The target was UDP-3-O-(3-hydroxymyristoyl)glucosamine N-acyltransferase from Planctomycetota, possibly a single domain of it.

Target sequence: MSERGPINPLALSLADAAQLLSKAGGRLIRGEQIEVDVAIGAPTNPDGTINMVTYAAWLSKERGRGD

Starting minibinder: SRRAAMELLANITHAAFEYAFGGFVPFEIAEKFVELAEKNVGKSRKEIERAMREFVRRNREYFRGISKKALFEYLVELPKVLPELQ

This is the structural model for those sequences.
């Protein structure tokens, strides 16, 4: 049944990050959106995985800027 | 604001409990976990571990299936971002 290894919220694949964010925010977030965010400066781990804590913090600051 | 930051992190933490850690932890407990992190801003890893162990003991029914090592590493990250969000 559970053949998947443990999921580390500090080192998420883009797909897992999208699912966690969708769950947290109550709306669909896609991995492609995270790719866009990374391209414009969102933090990643050296191996390209997402630290959910630092990414969420970046999102909060990015959306709170001067709009 | 402090309230907005705490709410954001509580939502993320609640999702992490269910999606990443595999636990069924109520939102209210996720809120208290983030409050625990706030109380530990600037503290050593040893102090944070002690606080985590006490918190888990008092809320044992919700953390029974969750890796305490993974939970600890997650808890250590929260105080690092809290000052940035407030």
């Amino acid at each position: 049944m559970s053949e998947r290894g443990p999921i580390n919220p500090l080192a998420l694949s883009l797909a897992d990050a999208a699912q966690l964010l969708s769950k947290a925010g109550g709306r669909l977030i896609r991995g492609e959106q995270i790719e866009v965010d990374v391209a414009i400066g969102a933090p990643t781990n050296p191996d390209g995985t997402i630290n959910m804590v630092t990414y969420a913090a970046w999102l909060s600051k990015e959306r709170g800027r001067g709009d | 604001s402090r309230r907005a930051a705490m709410e954001l992190l509580a939502n993320i933490t609640h999702a992490a409990f269910e999606y990443a850690f595999g636990g069924f932890v109520p939102f209210e407990i996720a809120e208290k976990f983030v409050e625990l992190a706030e109380k530990n801003v600037g503290k050593s890893r040893k102090e944070i571990e002690r606080a985590m162990r006490e918190f888990v003991r008092r809320n044992r029914e919700y953390f029974r299936g969750i890796s305490k090592k993974a939970l600890f590493e997650y808890l250590v990250e929260l105080p690092k971002v809290l000052p940035e969000l407030q």

None of these binders was made or assayed, so every structure and outcome here is a computed prediction.

## Candidate 1: V81S

In the starting design, which served as the first template, V81 on helix 4 rested against target V53, T54 and A57. With serine there, the candidate came out behind in the prediction. S81 kept only T54, and binder L85 lost target A57, although binder Y74 gained target L10. A small polar side chain probably suited this largely nonpolar patch poorly.

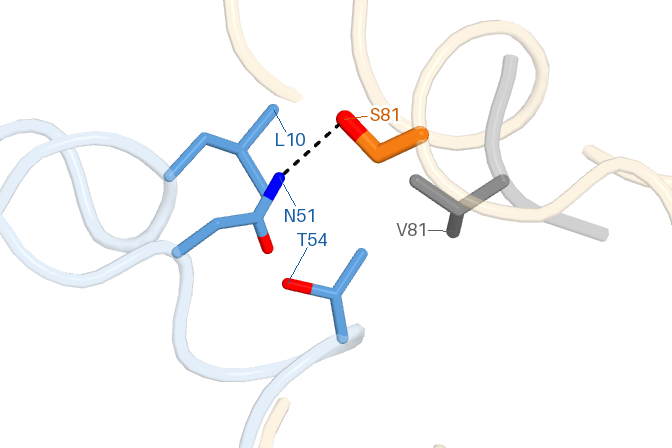
V81S, with the old binder laid onto the new pose, the old side chain in gray, the new in orange, and target L10, N51 and T54 in blue. Here and below, any dashes link polar atoms that lie close in one sampled model; only those that persist from model to model count as bonds in the text.

## Candidate 2: V81A

The same valine, lying on target V53, T54 and A57, became alanine. The prediction put this candidate level with the template, which was kept. A81 only grazed V53 and A57, and binder L78 lost target V53. Since a smaller side chain was tolerated, serine's polarity was the likelier cause of its setback.

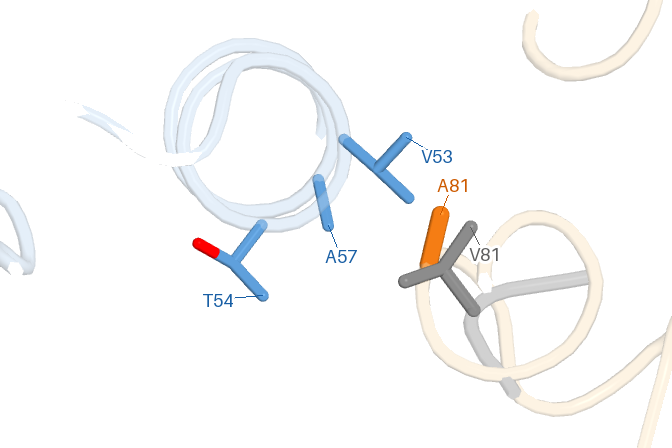
V81A beside target V53, T54 and A57.

## Candidate 3: I48A+Y74F+E84K

On binder helix 4, Y74 touched target P9 and V53, and E84 formed a salt bridge with target K61. I48, on helix 3, had no lasting target contact. Together the swaps came out about even and were not retained. F74 held both contacts and added target L10, K84 merely brushed K61, and A48 stayed off the interface. Neither the tyrosine hydroxyl nor that salt bridge appeared essential, though opposing effects could have cancelled.

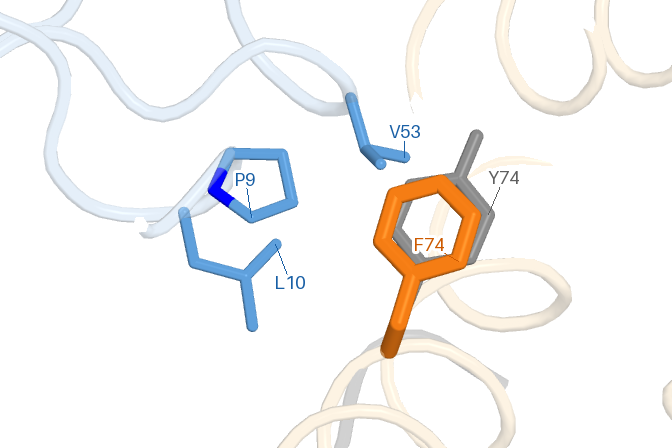
Y74F with target P9, L10 and V53.

## Candidate 4: I12V+P79V+E84F

Binder I12, on helix 1, lay against target M52 and A56. On helix 4, P79 had no regular target partner, while E84 paired with target K61. This candidate came out ahead in the prediction and became the template.

V12 kept M52, V79 stayed off the target, and F84 only skimmed K61, so the contacts did not explain the gain. Replacing proline, which lacks a backbone amide hydrogen, may have steadied the helix, but no swap could be credited individually.

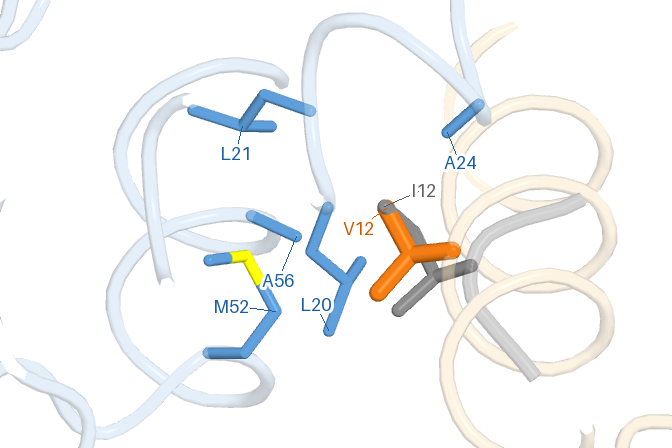
I12V among target L20, L21, A24, M52 and A56.

## Candidate 5: G23A

Binder G23 sat in the loop after helix 1, without a consistent target contact. Alanine brought the design out ahead in the prediction, and the swap joined the template. Binder A23 did not engage the target either, suggesting an indirect effect. Alanine allows fewer backbone conformations than glycine and may have helped to order the loop.

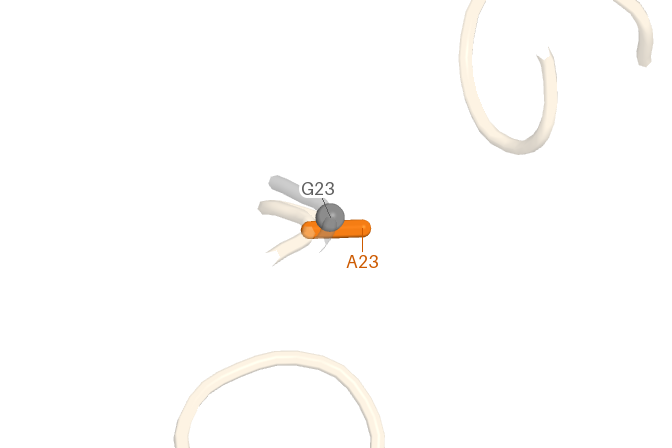
G23A, with no target residue near enough to be drawn.

## Candidate 6: I48V

This swap shortened binder I48, which lay off the interface on helix 3. The prediction hardly moved, and the template stood. V48 likewise found no target partner, consistent with a position that tolerated smaller nonpolar residues.

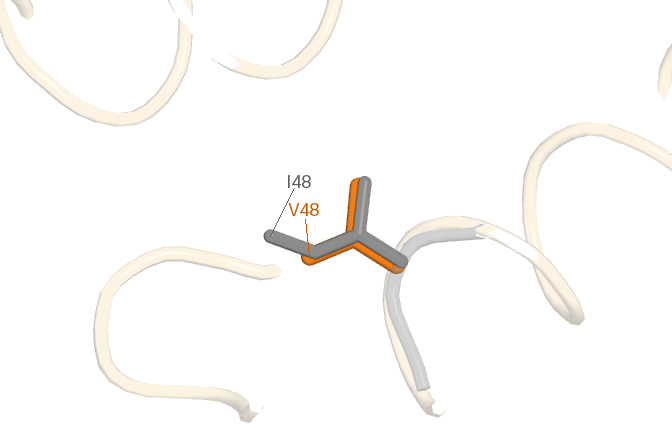
I48V, with no target residue within drawing range.

## Candidate 7: Y19F

Binder Y19, on helix 1, spread across target I7, D16, Q19 and L20 and hydrogen-bonded to D16. Phenylalanine came out level in the prediction, so tyrosine stayed. F19 lost the hydrogen bond but preserved all the packing, which suggested that the ring mattered more than its hydroxyl.

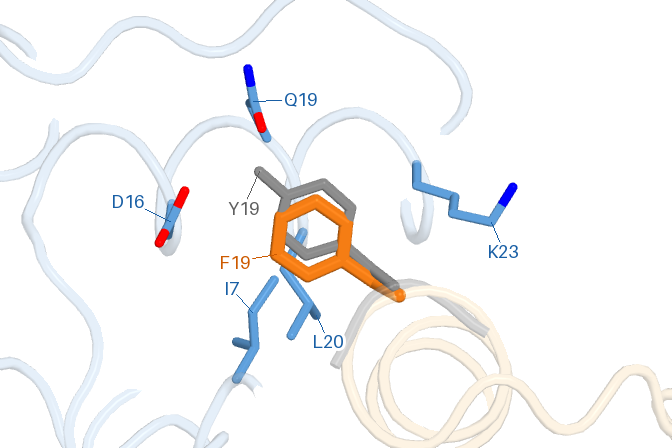
Y19F against target I7, D16, Q19, L20 and K23.

## Candidate 8: V12I+F21Y+V56A

In the current template, helix 1 placed V12 against target M52 and A56, and F21 against target P9. Binder V56, on helix 3, had no stable target contact. The candidate finished neither ahead nor behind and was set aside. I12 and Y21 kept the same partners, and binder A56 remained off the interface. These conservative swaps apparently preserved the fit.

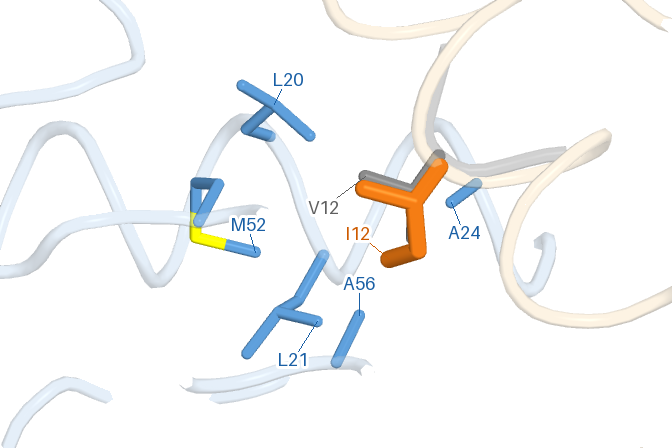
V12I near target L20, L21, A24, M52 and A56.

## Candidate 9: V81L

Leucine replaced binder V81, the helix 4 residue touching target V53, T54 and A57. In the prediction it came out behind, and valine remained. L81 reached V53 and A57 but lost T54. That loss alone was an unlikely explanation, because alanine had also given up T54. More plausibly, the site accepted small nonpolar side chains and accommodated the longer leucine awkwardly.

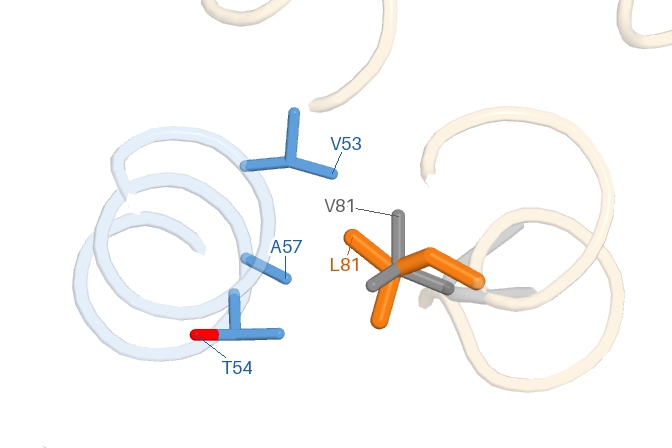
V81L beside target V53, T54 and A57.

## Candidate 10: A5D+E18D+E77L

On binder helix 1, A5 brushed target S60, and E18 lay along target K23 in a salt bridge. E77, on helix 4, touched target L10 and V53 and hydrogen-bonded to N51. The candidate came out far behind in the prediction and was dropped.

It could not be placed reliably on the target, so no new contacts could be read. Aspartate might have been too short to reach K23, leucine's side chain could not hydrogen-bond, and D5 added a charge at the interface edge. Any of these may have contributed.

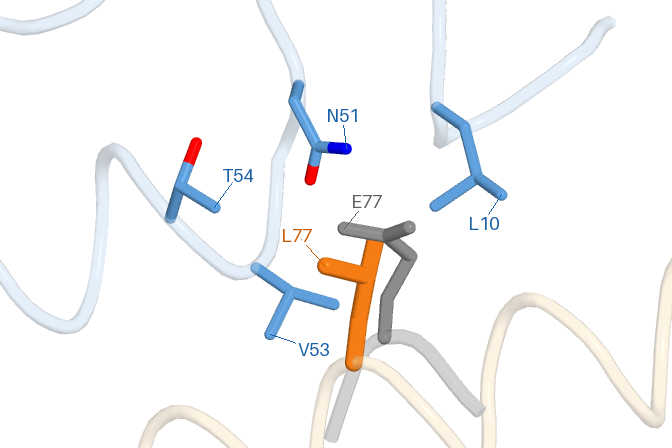
E77L with target L10, N51, V53 and T54.

## Candidate 11: V12I

Binder V12, resting on target M52 and A56, reverted to isoleucine, this time alone. The result was a near tie, and the template kept valine. I12 touched the same residues. The two β-branched side chains seemed interchangeable, hinting that candidate 4 owed its gain to its other swaps, although the template had since acquired G23A.

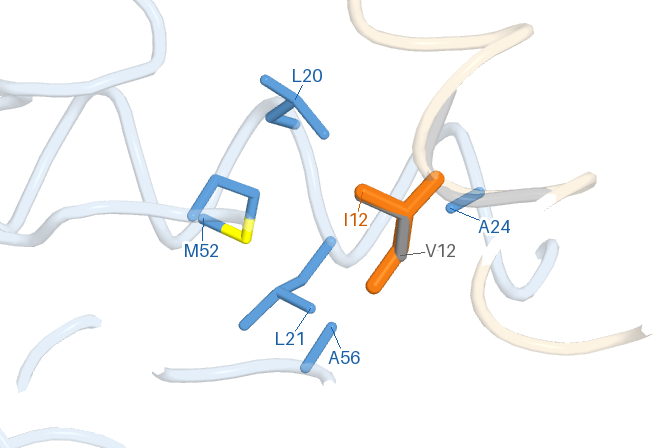
V12I among target L20, L21, A24, M52 and A56.

## Candidate 12: K32S

Binder K32, on helix 2, made no persistent contact with the target. Serine left the prediction essentially unchanged and was not carried forward. S32 also stayed clear of the interface, which probably explained the tolerance. Elsewhere, binder L8 picked up target R63 without evident benefit.

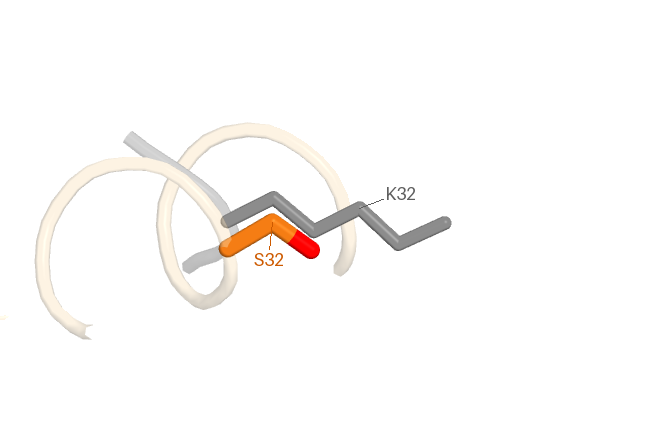
K32S, with no target residue close enough to show.

## Candidate 13: A15L+A16G+E18A

All three swaps fell on binder helix 1. A15 nestled among target L20, K23 and A24, A16 grazed target P9 and L20, and E18 paired with K23. The prediction placed this candidate far behind the template.

L15 kept K23 and A24 but lost L20, G16 just reached target M52, and A18 had no lasting partner. Binder L8 and V12 traded target L59 and A56, respectively, for A24, while binder Y19 lost its hydrogen bond to target D16. The helix seemed to have shifted, perhaps pushed by leucine's bulk, though the flexible glycine and missing salt bridge were also plausible causes.

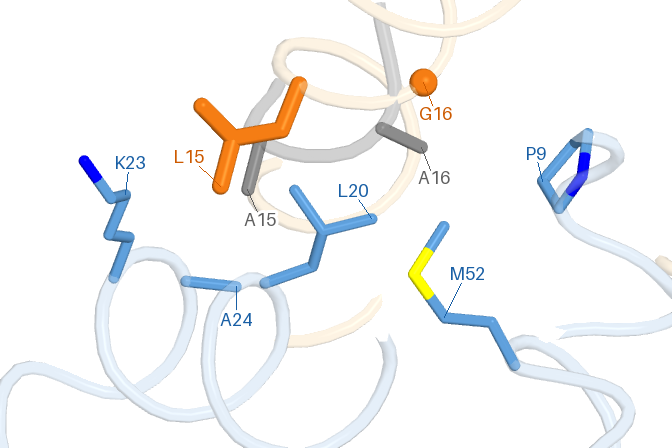
A15L+A16G with target P9, L20, K23, A24 and M52.

## Candidate 14: A15G+E18M+A20L

Binder A15 and E18, which covered target L20, K23 and A24, changed again. So did A20, near the end of helix 1, which touched target I7 and P9 and shared a backbone hydrogen bond with I7. This combination came out behind in the prediction and was discarded.

G15 made only glancing contact with target L20, and M18 had no regular partner. The binder's new L20 reached target I7, P9, L12 and L20 but lacked the backbone bond, and binder Y19 let go of target D16 and Q19. The added nonpolar contact apparently could not offset the lost close fit and charge pairing.

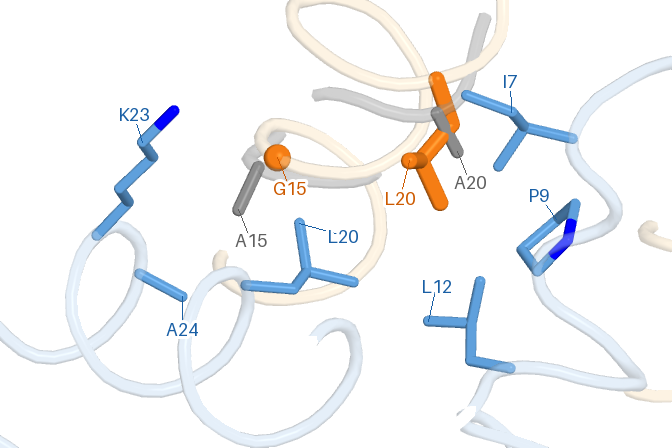
A15G+A20L with target I7, P9, L12, L20, K23 and A24.

## Candidate 15: V12L+E18I+L85K

In the template, V12 met target M52 and A56, E18 bridged to target K23, and L85, in the loop after helix 4, leaned on target A57. With all three swapped, the design came out far behind in the prediction.

Binder L12 touched target A24 and M52, while I18 and K85 made no sustained contact. Binder Y19 also lost target D16. Altered branching at position 12, the missing salt bridge and a charge in place of nonpolar L85 could each have been costly.

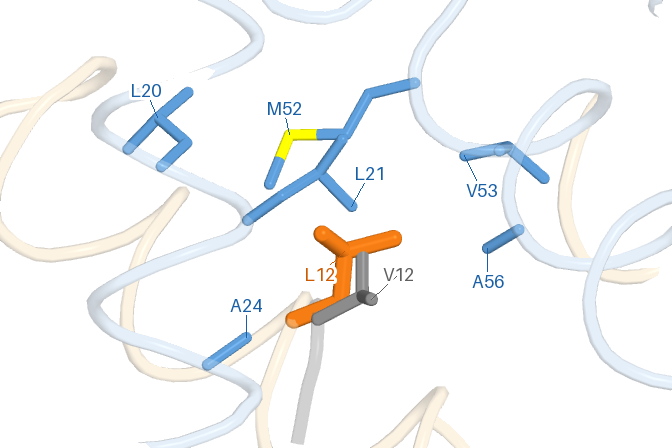
V12L among target L20, L21, A24, M52, V53 and A56.

## Candidate 16: L8G+A20S+E73D

Binder L8, on helix 1, lay against target L59 and S60. A20 touched target I7 and P9 and bonded to the I7 backbone, while E73, on helix 4, skimmed target L10. The candidate came out behind, leaving the template unchanged.

G8 lost its hold on the target, and D73 still skimmed L10. S20 kept P9 and hydrogen-bonded to the I7 backbone, but binder Y19 parted from target D16. Glycine may have cost both packing and helix stability, though its effect could not be separated from the others.

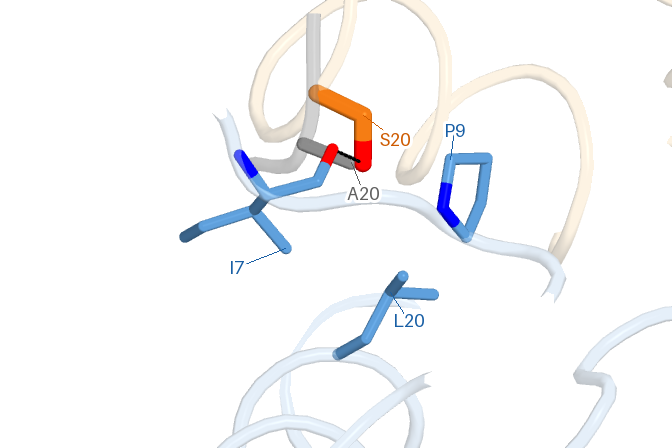
A20S beside target I7, P9 and L20.

## Candidate 17: N11G+F21A+E77R

On binder helix 1, N11 touched target A24 and F21 covered target P9. On helix 4, E77 lay on target L10 and V53 and bonded to N51. These swaps came out far behind in the prediction and were not adopted.

G11 only brushed A24, and A21 left P9 for a faint contact with target R4. R77 retained the packing without the hydrogen bond. Binder V12 exchanged target A56 for L20, binder S67 met target E3, and binder Y19 lost target D16. The removed ring, reversed charge and added glycine may have combined to unsettle the pose.

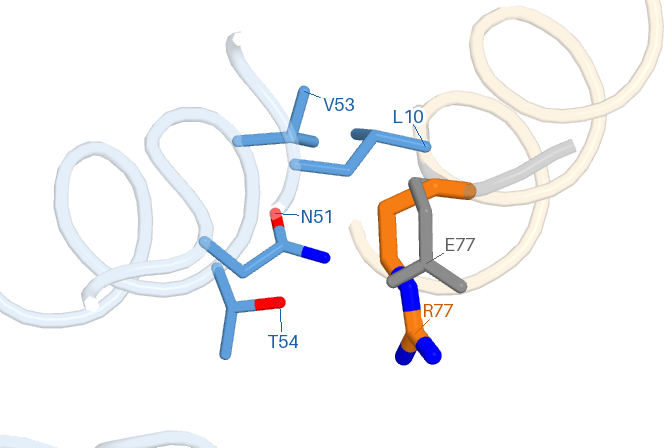
E77R with target L10, N51, V53 and T54.

## The resulting design

The best design was candidate 5, carrying I12V+G23A+P79V+E84F. It came out far ahead of the starting binder in the prediction, with a confidently modelled interface.

Final sequence: SRRAAMELLANVTHAAFEYAFGAFVPFEIAEKFVELAEKNVGKSRKEIERAMREFVRRNREYFRGISKKALFEYLVELVKVLPFLQ

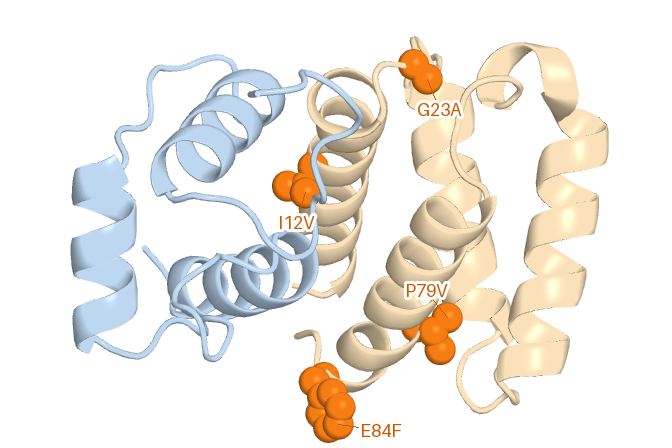
The whole final complex, with the target in pale blue, the binder in pale orange and the side chains that differ from the start as orange spheres.

## What the predictions favored

Binder helices 1 and 4 carried the modelled interface. On helix 1, the predictions favored L8 against target L59 and S60, valine or isoleucine at 12 against target M52 and A56, and alanine at the close approaches of 15 and 20. The better designs kept E18 beside target K23, an aromatic ring at 19 across target I7, D16, Q19 and L20, and another at 21 on target P9.

On helix 4, they favored an aromatic residue at 74 over target P9 and V53, E77 bonded to target N51, and valine or alanine at 81. Binder L78 and L85 extended the nonpolar contact over target V53 and A57. Off the interface, alanine was preferred to glycine at binder position 23, while P79V and E84F were supported only as part of a group.

The clearest things to avoid were polar serine and bulkier leucine at binder position 81. Every candidate that replaced E18 or E77, or put glycine into helix 1, also fell behind. Those swaps always came with others, so the predictions argued more tentatively for keeping both glutamates and a firm, closely seated first helix.